# Reading an interface one substitution at a time: a minibinder on a Bacteroidota pterin synthase

The target is 6-carboxy-5,6,7,8-tetrahydropterin synthase from Bacteroidota, possibly one domain of it. Enzymes of this family help bacteria make queuosine, a modified nucleoside found in tRNA. The binder is a 93-residue helical minibinder.

Target sequence: MSTLRITKEFRFEGAHALTGYDGKCRHIHGHSYGLYITVKGTPISETSNPKNGMVLDFSDLKKVVNDYIINVFDHALILRRGSALSSEISEAYDNVVIVDFQPTCENLVLYIHDILIERLPAKVTLQSIKLYETPTSYVEWMADDNSQSLI

Starting design: GLTPREELQAIAEAYESSTATQIALALIRLYNVVMKGFDDEEARRAHVEFFSVLGEFLEAAADPGKPEEAAAYFEQLLAILAEQIERLERREQ

Modelled complex:
Amino acid sequence: MSTLRITKEFRFEGAHALTGYDGKCRHIHGHSYGLYITVKGTPISETSNPKNGMVLDFSDLKKVVNDYIINVFDHALILRRGSALSSEISEAYDNVVIVDFQPTCENLVLYIHDILIERLPAKVTLQSIKLYETPTSYVEWMADDNSQSLI
Amino acid sequence: GLTPREELQAIAEAYESSTATQIALALIRLYNVVMKGFDDEEARRAHVEFFSVLGEFLEAAADPGKPEEAAAYFEQLLAILAEQIERLERREQ
């Protein structure tokens, strides 16, 4: 039985601020994020299953990622709890997402990982998450790098 | 109350007498109102552009040696909103 990886691409536009960062992006900046989710598994072998031959229906993957990630972050302004002006900005803009971490691309990937571990069906394994913050810059979480970290 | 276009003009007139924070919050409030009904590709592009230029404005405004740069970013923010307000006005005709 062959193990396959399947990948789906997603996109969202979000803004964030990196309060306390000593570089240019400490103020609010917007990004067009590219998100790639890869899961691993074996094709369903039961011929009576309407999803026979699929590792996971791409529509089911799409629904999970849209419901818990894309629809949360798309058109959002992502601010760390207690950051400067977070209360005033939350009053001024409807789609502020308050998080308990510095909203770096790295921490967004780790946050997405925690969501997906909980929400993906047990029959597949989360293999990788890649989040492009710009067309040329991305952060990647890979299961192979983290196989022993679950102790 | 003021229309989006009247509010944009009020923000422009208030620039010299307001803090950068006051200007940024007023621009964000107006952006929120104007963009509420849009979810197309233009709205996606505007989201990235508006907040990125807003960040550049705040950075430049924090530097007392860069008042011309801050003013230029402010003019860009006004232009971004003016374009989206025109879209809103056309939709309501």

All structures here are computed, and so is every verdict on binding, which is read from a score given to the predicted interface; nothing has been measured.

The starting design lays two helices against the target. On helix 2, binder L25, I28 and R29 lie along target residues E88, I89, A92 and Y93, while N32 hydrogen-bonds to D94. On helix 3, binder F51 sits among target A15, I28, L77 and Y93, with H47 and V48 beside it over E13 and its neighbors. Charged binder residues E41, R44 and E56 line the same helix. Both chains have an I28, so the owner is always named. Each design below changes one residue of the working design, the best one so far.

## I28->R

Q: Binder I28, on helix 2, packs against target A92 and Y93. What happens when this greasy side chain becomes a long, positively charged arginine?

A: The substitution is predicted to weaken binding severely, and the working design stays as it is. R28 has no reliably modelled placement, so there are no new contacts to read. A likely reason is that a charge is costly where the neighbors are largely nonpolar.

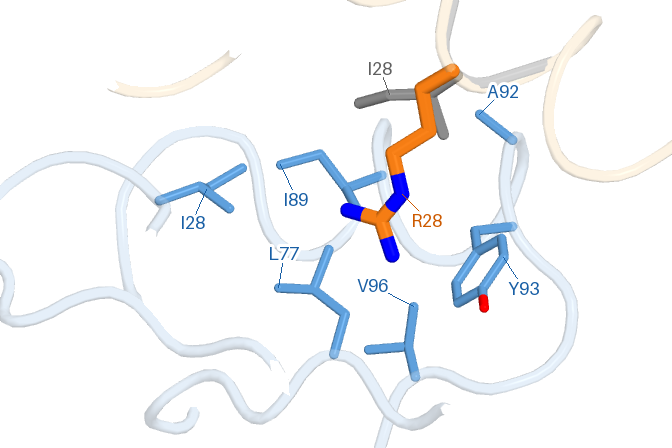
Close-up of I28->R laid onto the earlier design's pose, with the old side chain gray, the new one orange, and target residues I28, L77, I89, A92, Y93 and V96 blue. In every panel, a dashed line is a polar contact in that particular model; some don't hold up in repeat predictions, and the text doesn't count them.

## G55->Y

Q: Binder G55 is on helix 3, where its backbone hydrogen-bonds to the backbone of target I28. Can this position carry a large tyrosine?

A: By the model, this design is far less likely to bind, and it is set aside. The tyrosine cannot be placed with confidence either. Glycine has no side chain, so the probable problem is bulk added where the two backbones run close together.

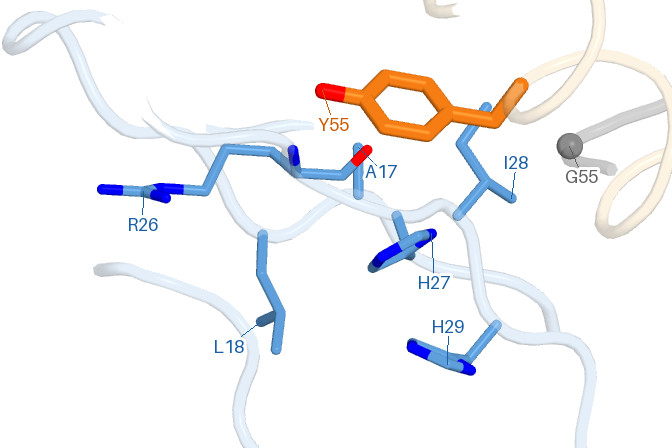
Close-up of G55->Y with target residues A17, L18, R26, H27, I28 and H29.

## E41->V

Q: Binder E41, on helix 3, forms a salt bridge with target R11. Does the interface depend on it, or will an uncharged valine do?

A: Computed binding is about level, so the working design keeps E41. V41 makes no lasting contact with the target. Elsewhere, binder D39 now hydrogen-bonds to target H75 but also sits near D74, another negative charge. The salt bridge seems to add little here, perhaps because charge pairs at an interface are often partly paid for by lost contact with water.

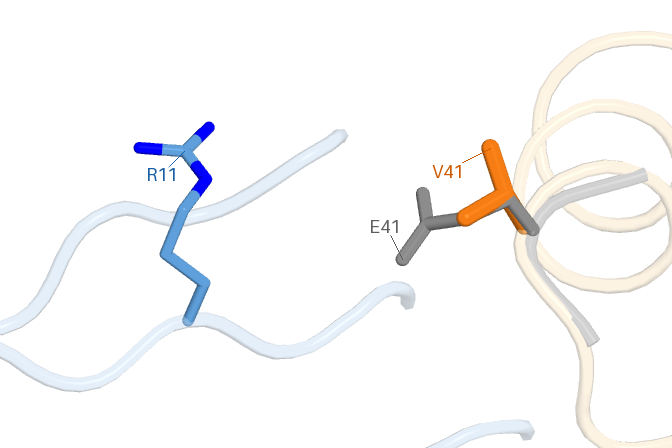
Close-up of E41->V with target residue R11.

## L58->I

Q: Binder L58, on helix 3, has no lasting contact with the target. Does its close relative isoleucine, the same size but branched differently, change anything?

A: The model sees no real difference, and leucine stays. I58 only grazes target H27 and I28, while binder H47 loses its hydrogen bond to target Y93. A small change in shape at the margin of the interface would be expected to matter little.

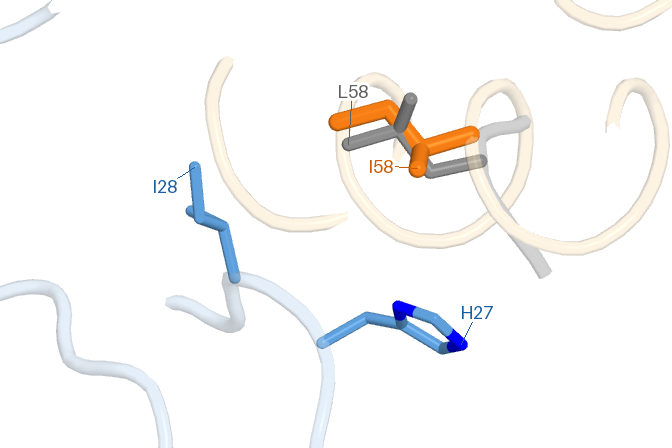
Close-up of L58->I with target residues H27 and I28.

## V48->D

Q: Binder V48, on helix 3, packs against target E13, G30 and H31. What does a negatively charged aspartate do in its place?

A: This substitution is predicted to weaken binding, and V48 remains. D48 still packs against G30 and H31, but its charge now lies near that of target E13. Nearby, binder H47 trades its packing on Y93 for A15 and bonds to the backbone of H75, while binder E59 swaps packing on H27 for a hydrogen bond to its backbone. Repulsion between D48 and E13 is the plainest explanation.

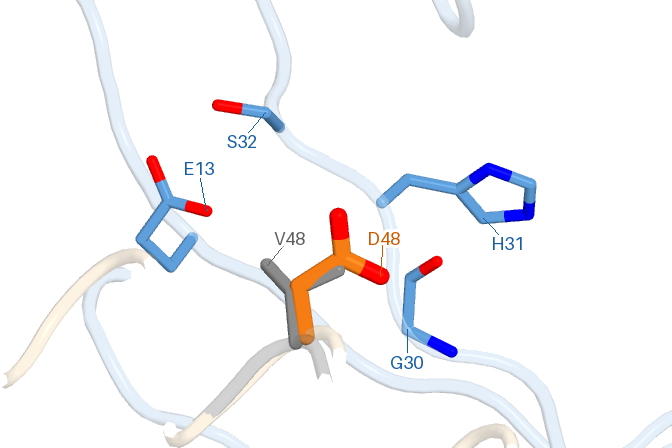
Close-up of V48->D with target residues E13, G30, H31 and S32.

## H47->S

Q: Binder H47, in the middle of the helix 3 contact, packs against target E13, G14, H75, A76 and Y93. It also hydrogen-bonds to Y93 and to the backbone of A76. Can small, polar serine take over?

A: Computed binding goes down, so the histidine stays. S47 reaches nothing on the target steadily, and the salt bridge between binder E41 and target R11 disappears as well. Serine is probably too small to fill the space that histidine occupied.

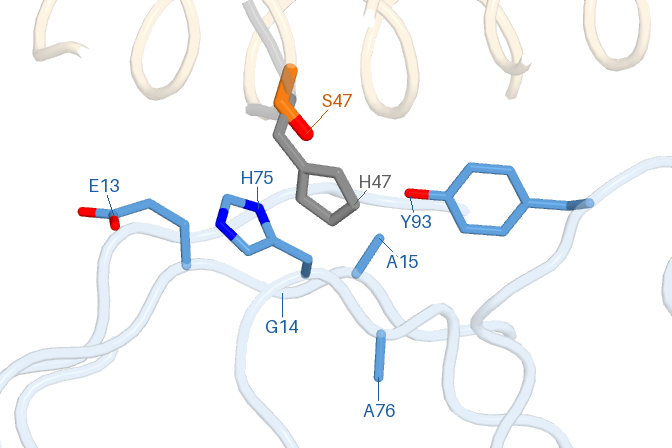
Close-up of H47->S with target residues E13, G14, A15, H75, A76 and Y93.

## R44->L

Q: Binder R44, on helix 3, forms salt bridges with target E13 and D74 and packs on E13, though it also lies near the like-charged R11. Is leucine, which is greasy and uncharged, a fair exchange?

A: The model rates the complex as less stable, and R44 is kept. L44 packs on target E13 and H75. Binder S52 gains packing on H29 and E59 a hydrogen bond to H27, but E59 loses its packing there and E41 its salt bridge with R11. The acidic pair E13 and D74 likely favors a positive partner.

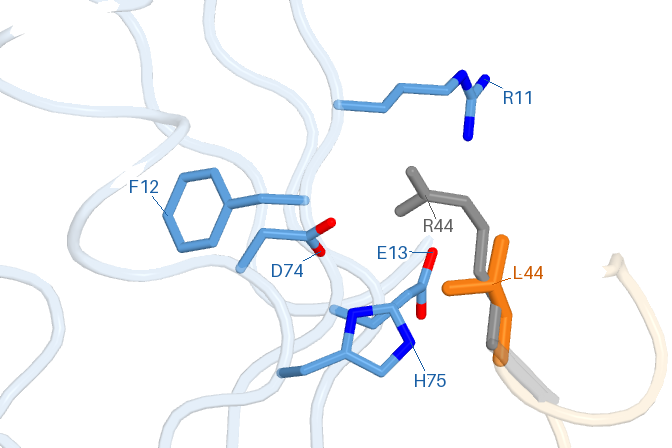
Close-up of R44->L with target residues R11, F12, E13, D74 and H75.

## K36->N

Q: Binder K36 sits in a loop and makes only slight contact with target D94. Does it matter if the lysine becomes a shorter, neutral asparagine?

A: Predicted binding hardly moves, and the lysine stays. N36 has no lasting contact, while binder D39 gains a hydrogen bond to target H75 and comes near the like charge of D74. With so little contact to begin with, there was probably little to lose.

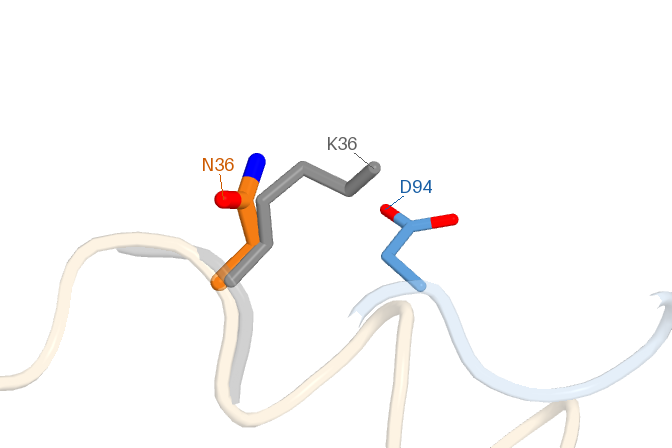
Close-up of K36->N with target residue D94.

## H47->F

Q: Back to binder H47, with its packing on target E13, G14, H75, A76 and Y93 and its hydrogen bonds to Y93 and the A76 backbone. Phenylalanine keeps an aromatic ring but cannot make those bonds. Which counts for more?

A: This design is predicted to strengthen binding, and it becomes the working design. F47 packs on target E13, G14, A15 and H75, and binder S52 now packs on H29. The hydrogen bonds are gone, so the gain probably comes from a nonpolar ring that suits this partly greasy surface.

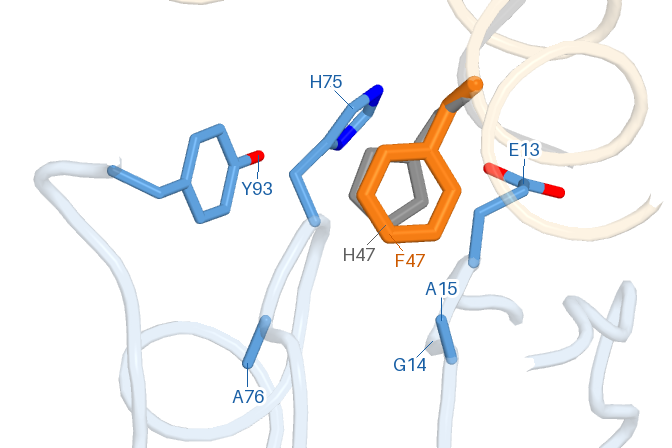
Close-up of H47->F with target residues E13, G14, A15, H75, A76 and Y93.

## F51->W

Q: Binder F51, one helical turn past F47, packs against target A15, I28, L77 and Y93. Is there any use for the larger ring system of tryptophan?

A: Computed binding goes up again, and W51 is carried forward. The list of contacts is unchanged, so it does not explain the gain; a larger aromatic surface touching the same neighbors is a reasonable guess.

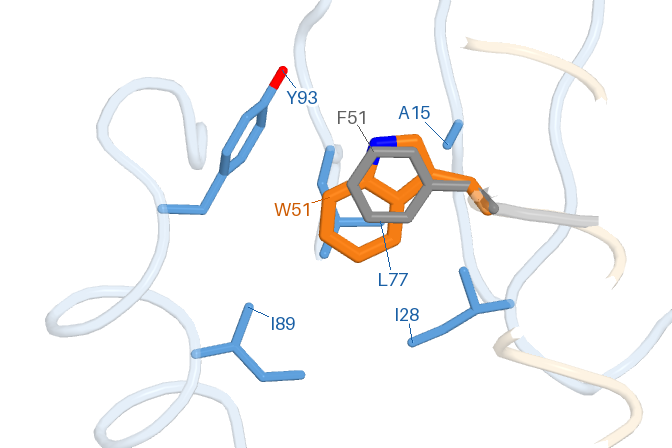
Close-up of F51->W with target residues A15, I28, L77, I89 and Y93.

## E56->L

Q: In the working design, binder E56 on helix 3 packs on target H27 and hydrogen-bonds to it. What if leucine keeps the packing but gives up the bond?

A: The prediction is essentially unchanged, and E56 stays. L56 still packs on H27. The retained packing may make up for the lost hydrogen bond.

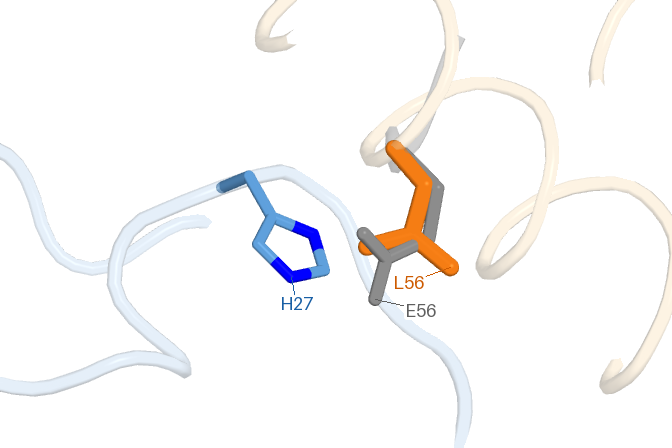
Close-up of E56->L with target residue H27.

## W51->Y

Q: Binder W51 packs on target A15, I28, L77 and Y93. Tyrosine is also aromatic, but smaller and tipped with a hydroxyl. Is that close enough?

A: By the model, the complex is strongly destabilized, so W51 stays. Y51 keeps A15, I28 and L77 but loses Y93. Helix 2 shifts its contacts too: binder I28 loses I89 and A92, R29 moves from A92 to Y93, T21 gains E88 and L25 gains L85. A polar hydroxyl in a mostly greasy setting is a likely part of the trouble.

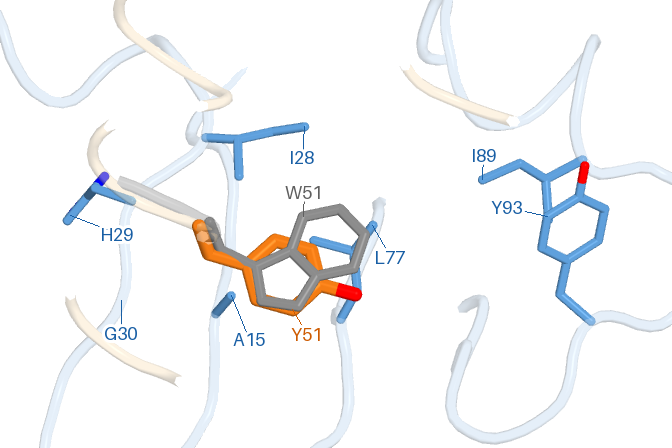
Close-up of W51->Y with target residues A15, I28, H29, G30, L77, I89 and Y93.

## R29->L

Q: Binder R29, on helix 2, packs against target A92. Might leucine pack there just as well without the charge?

A: The design is much less likely to bind, by the model, and R29 is retained. L29 does still pack on A92. The changes are next door: binder I28 loses I89, and N32 gives up both hydrogen bonds to D94, to its side chain and its backbone, for one to the backbone of A92. Those losses may contribute, but the contacts do not show why this substitution should cause them.

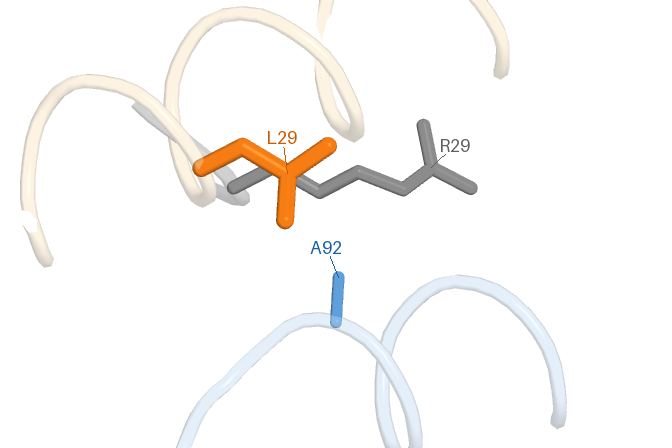
Close-up of R29->L with target residue A92.

## E59->L

Q: Binder E59, toward the end of helix 3, forms a salt bridge with target R26 and packs on H27. Does replacing it with leucine cost anything?

A: Computed binding holds steady, and the glutamate is kept. L59 makes only passing contact with target K24 and H27. As with E41, the lost salt bridge seems to have been worth little overall.

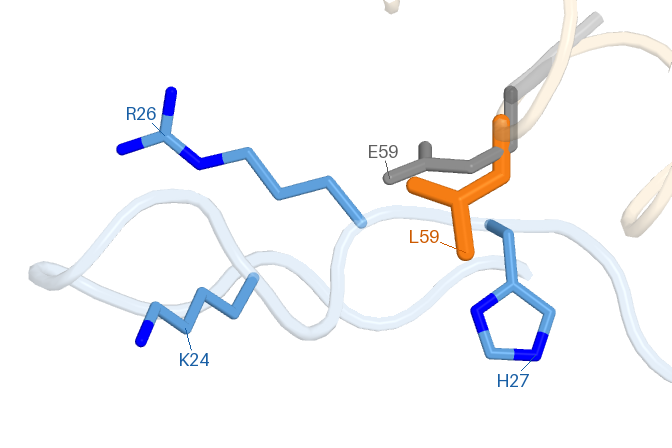
Close-up of E59->L with target residues K24, R26 and H27.

## L25->F

Q: Binder L25, on helix 2, packs on target E88 and I89. Aromatic rings do well on helix 3, so does phenylalanine help here?

A: It is predicted to weaken binding by a wide margin, and L25 stays. F25 packs on the same two residues, so the contacts give no explanation; the larger ring may simply fit poorly.

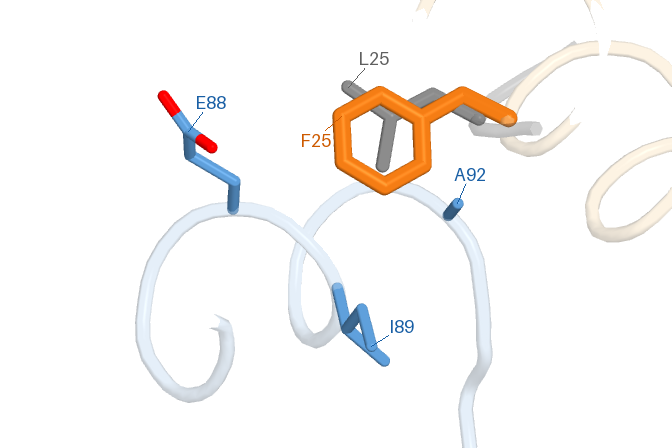
Close-up of L25->F with target residues E88, I89 and A92.

## The best design

The best design carries two substitutions, H47->F and F51->W. Together they are predicted to strengthen binding greatly over the starting design, through an interface modelled with confidence.

Final design: GLTPREELQAIAEAYESSTATQIALALIRLYNVVMKGFDDEEARRAFVEFWSVLGEFLEAAADPGKPEEAAAYFEQLLAILAEQIERLERREQ

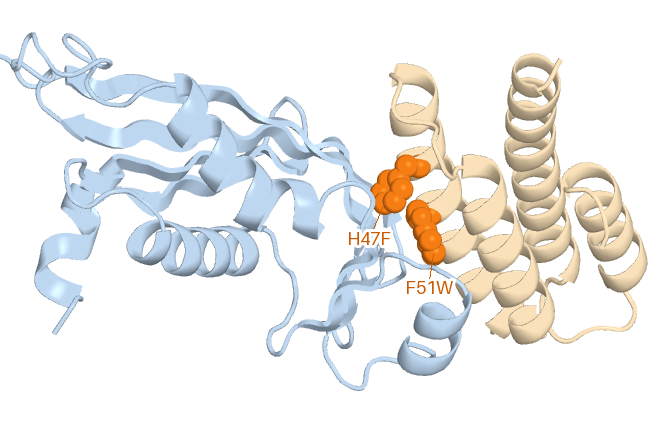
The whole final complex, with the target pale blue, the binder pale orange, and the side chains that differ from the start shown as orange spheres.

## What this target wants from a binder

The predictions favor a greasy, aromatic center on helix 3. At position 51, tryptophan does best over target A15, I28, L77 and Y93, phenylalanine is next, and tyrosine falls far behind. At position 47, phenylalanine beats histidine, and serine is too small to hold the site.

Around that center, the predictions favor an uncharged V48 near target E13, a positive R44 facing the same acidic residue, and glycine at 55, where tyrosine fares very badly. On helix 2 they favor keeping I28, L25 and R29; arginine at 28 is a poor choice, while the reasons behind L25 and R29 remain unclear. N32, with its hydrogen bonds to D94, was never varied, so its importance is only suggested.

Positions 36, 41, 56, 58 and 59 tolerate the one change tried at each, even where a salt bridge is lost. The model's advice is to protect the packed center first, avoid placing negative charge beside E13, and expect little from salt bridges at the edge.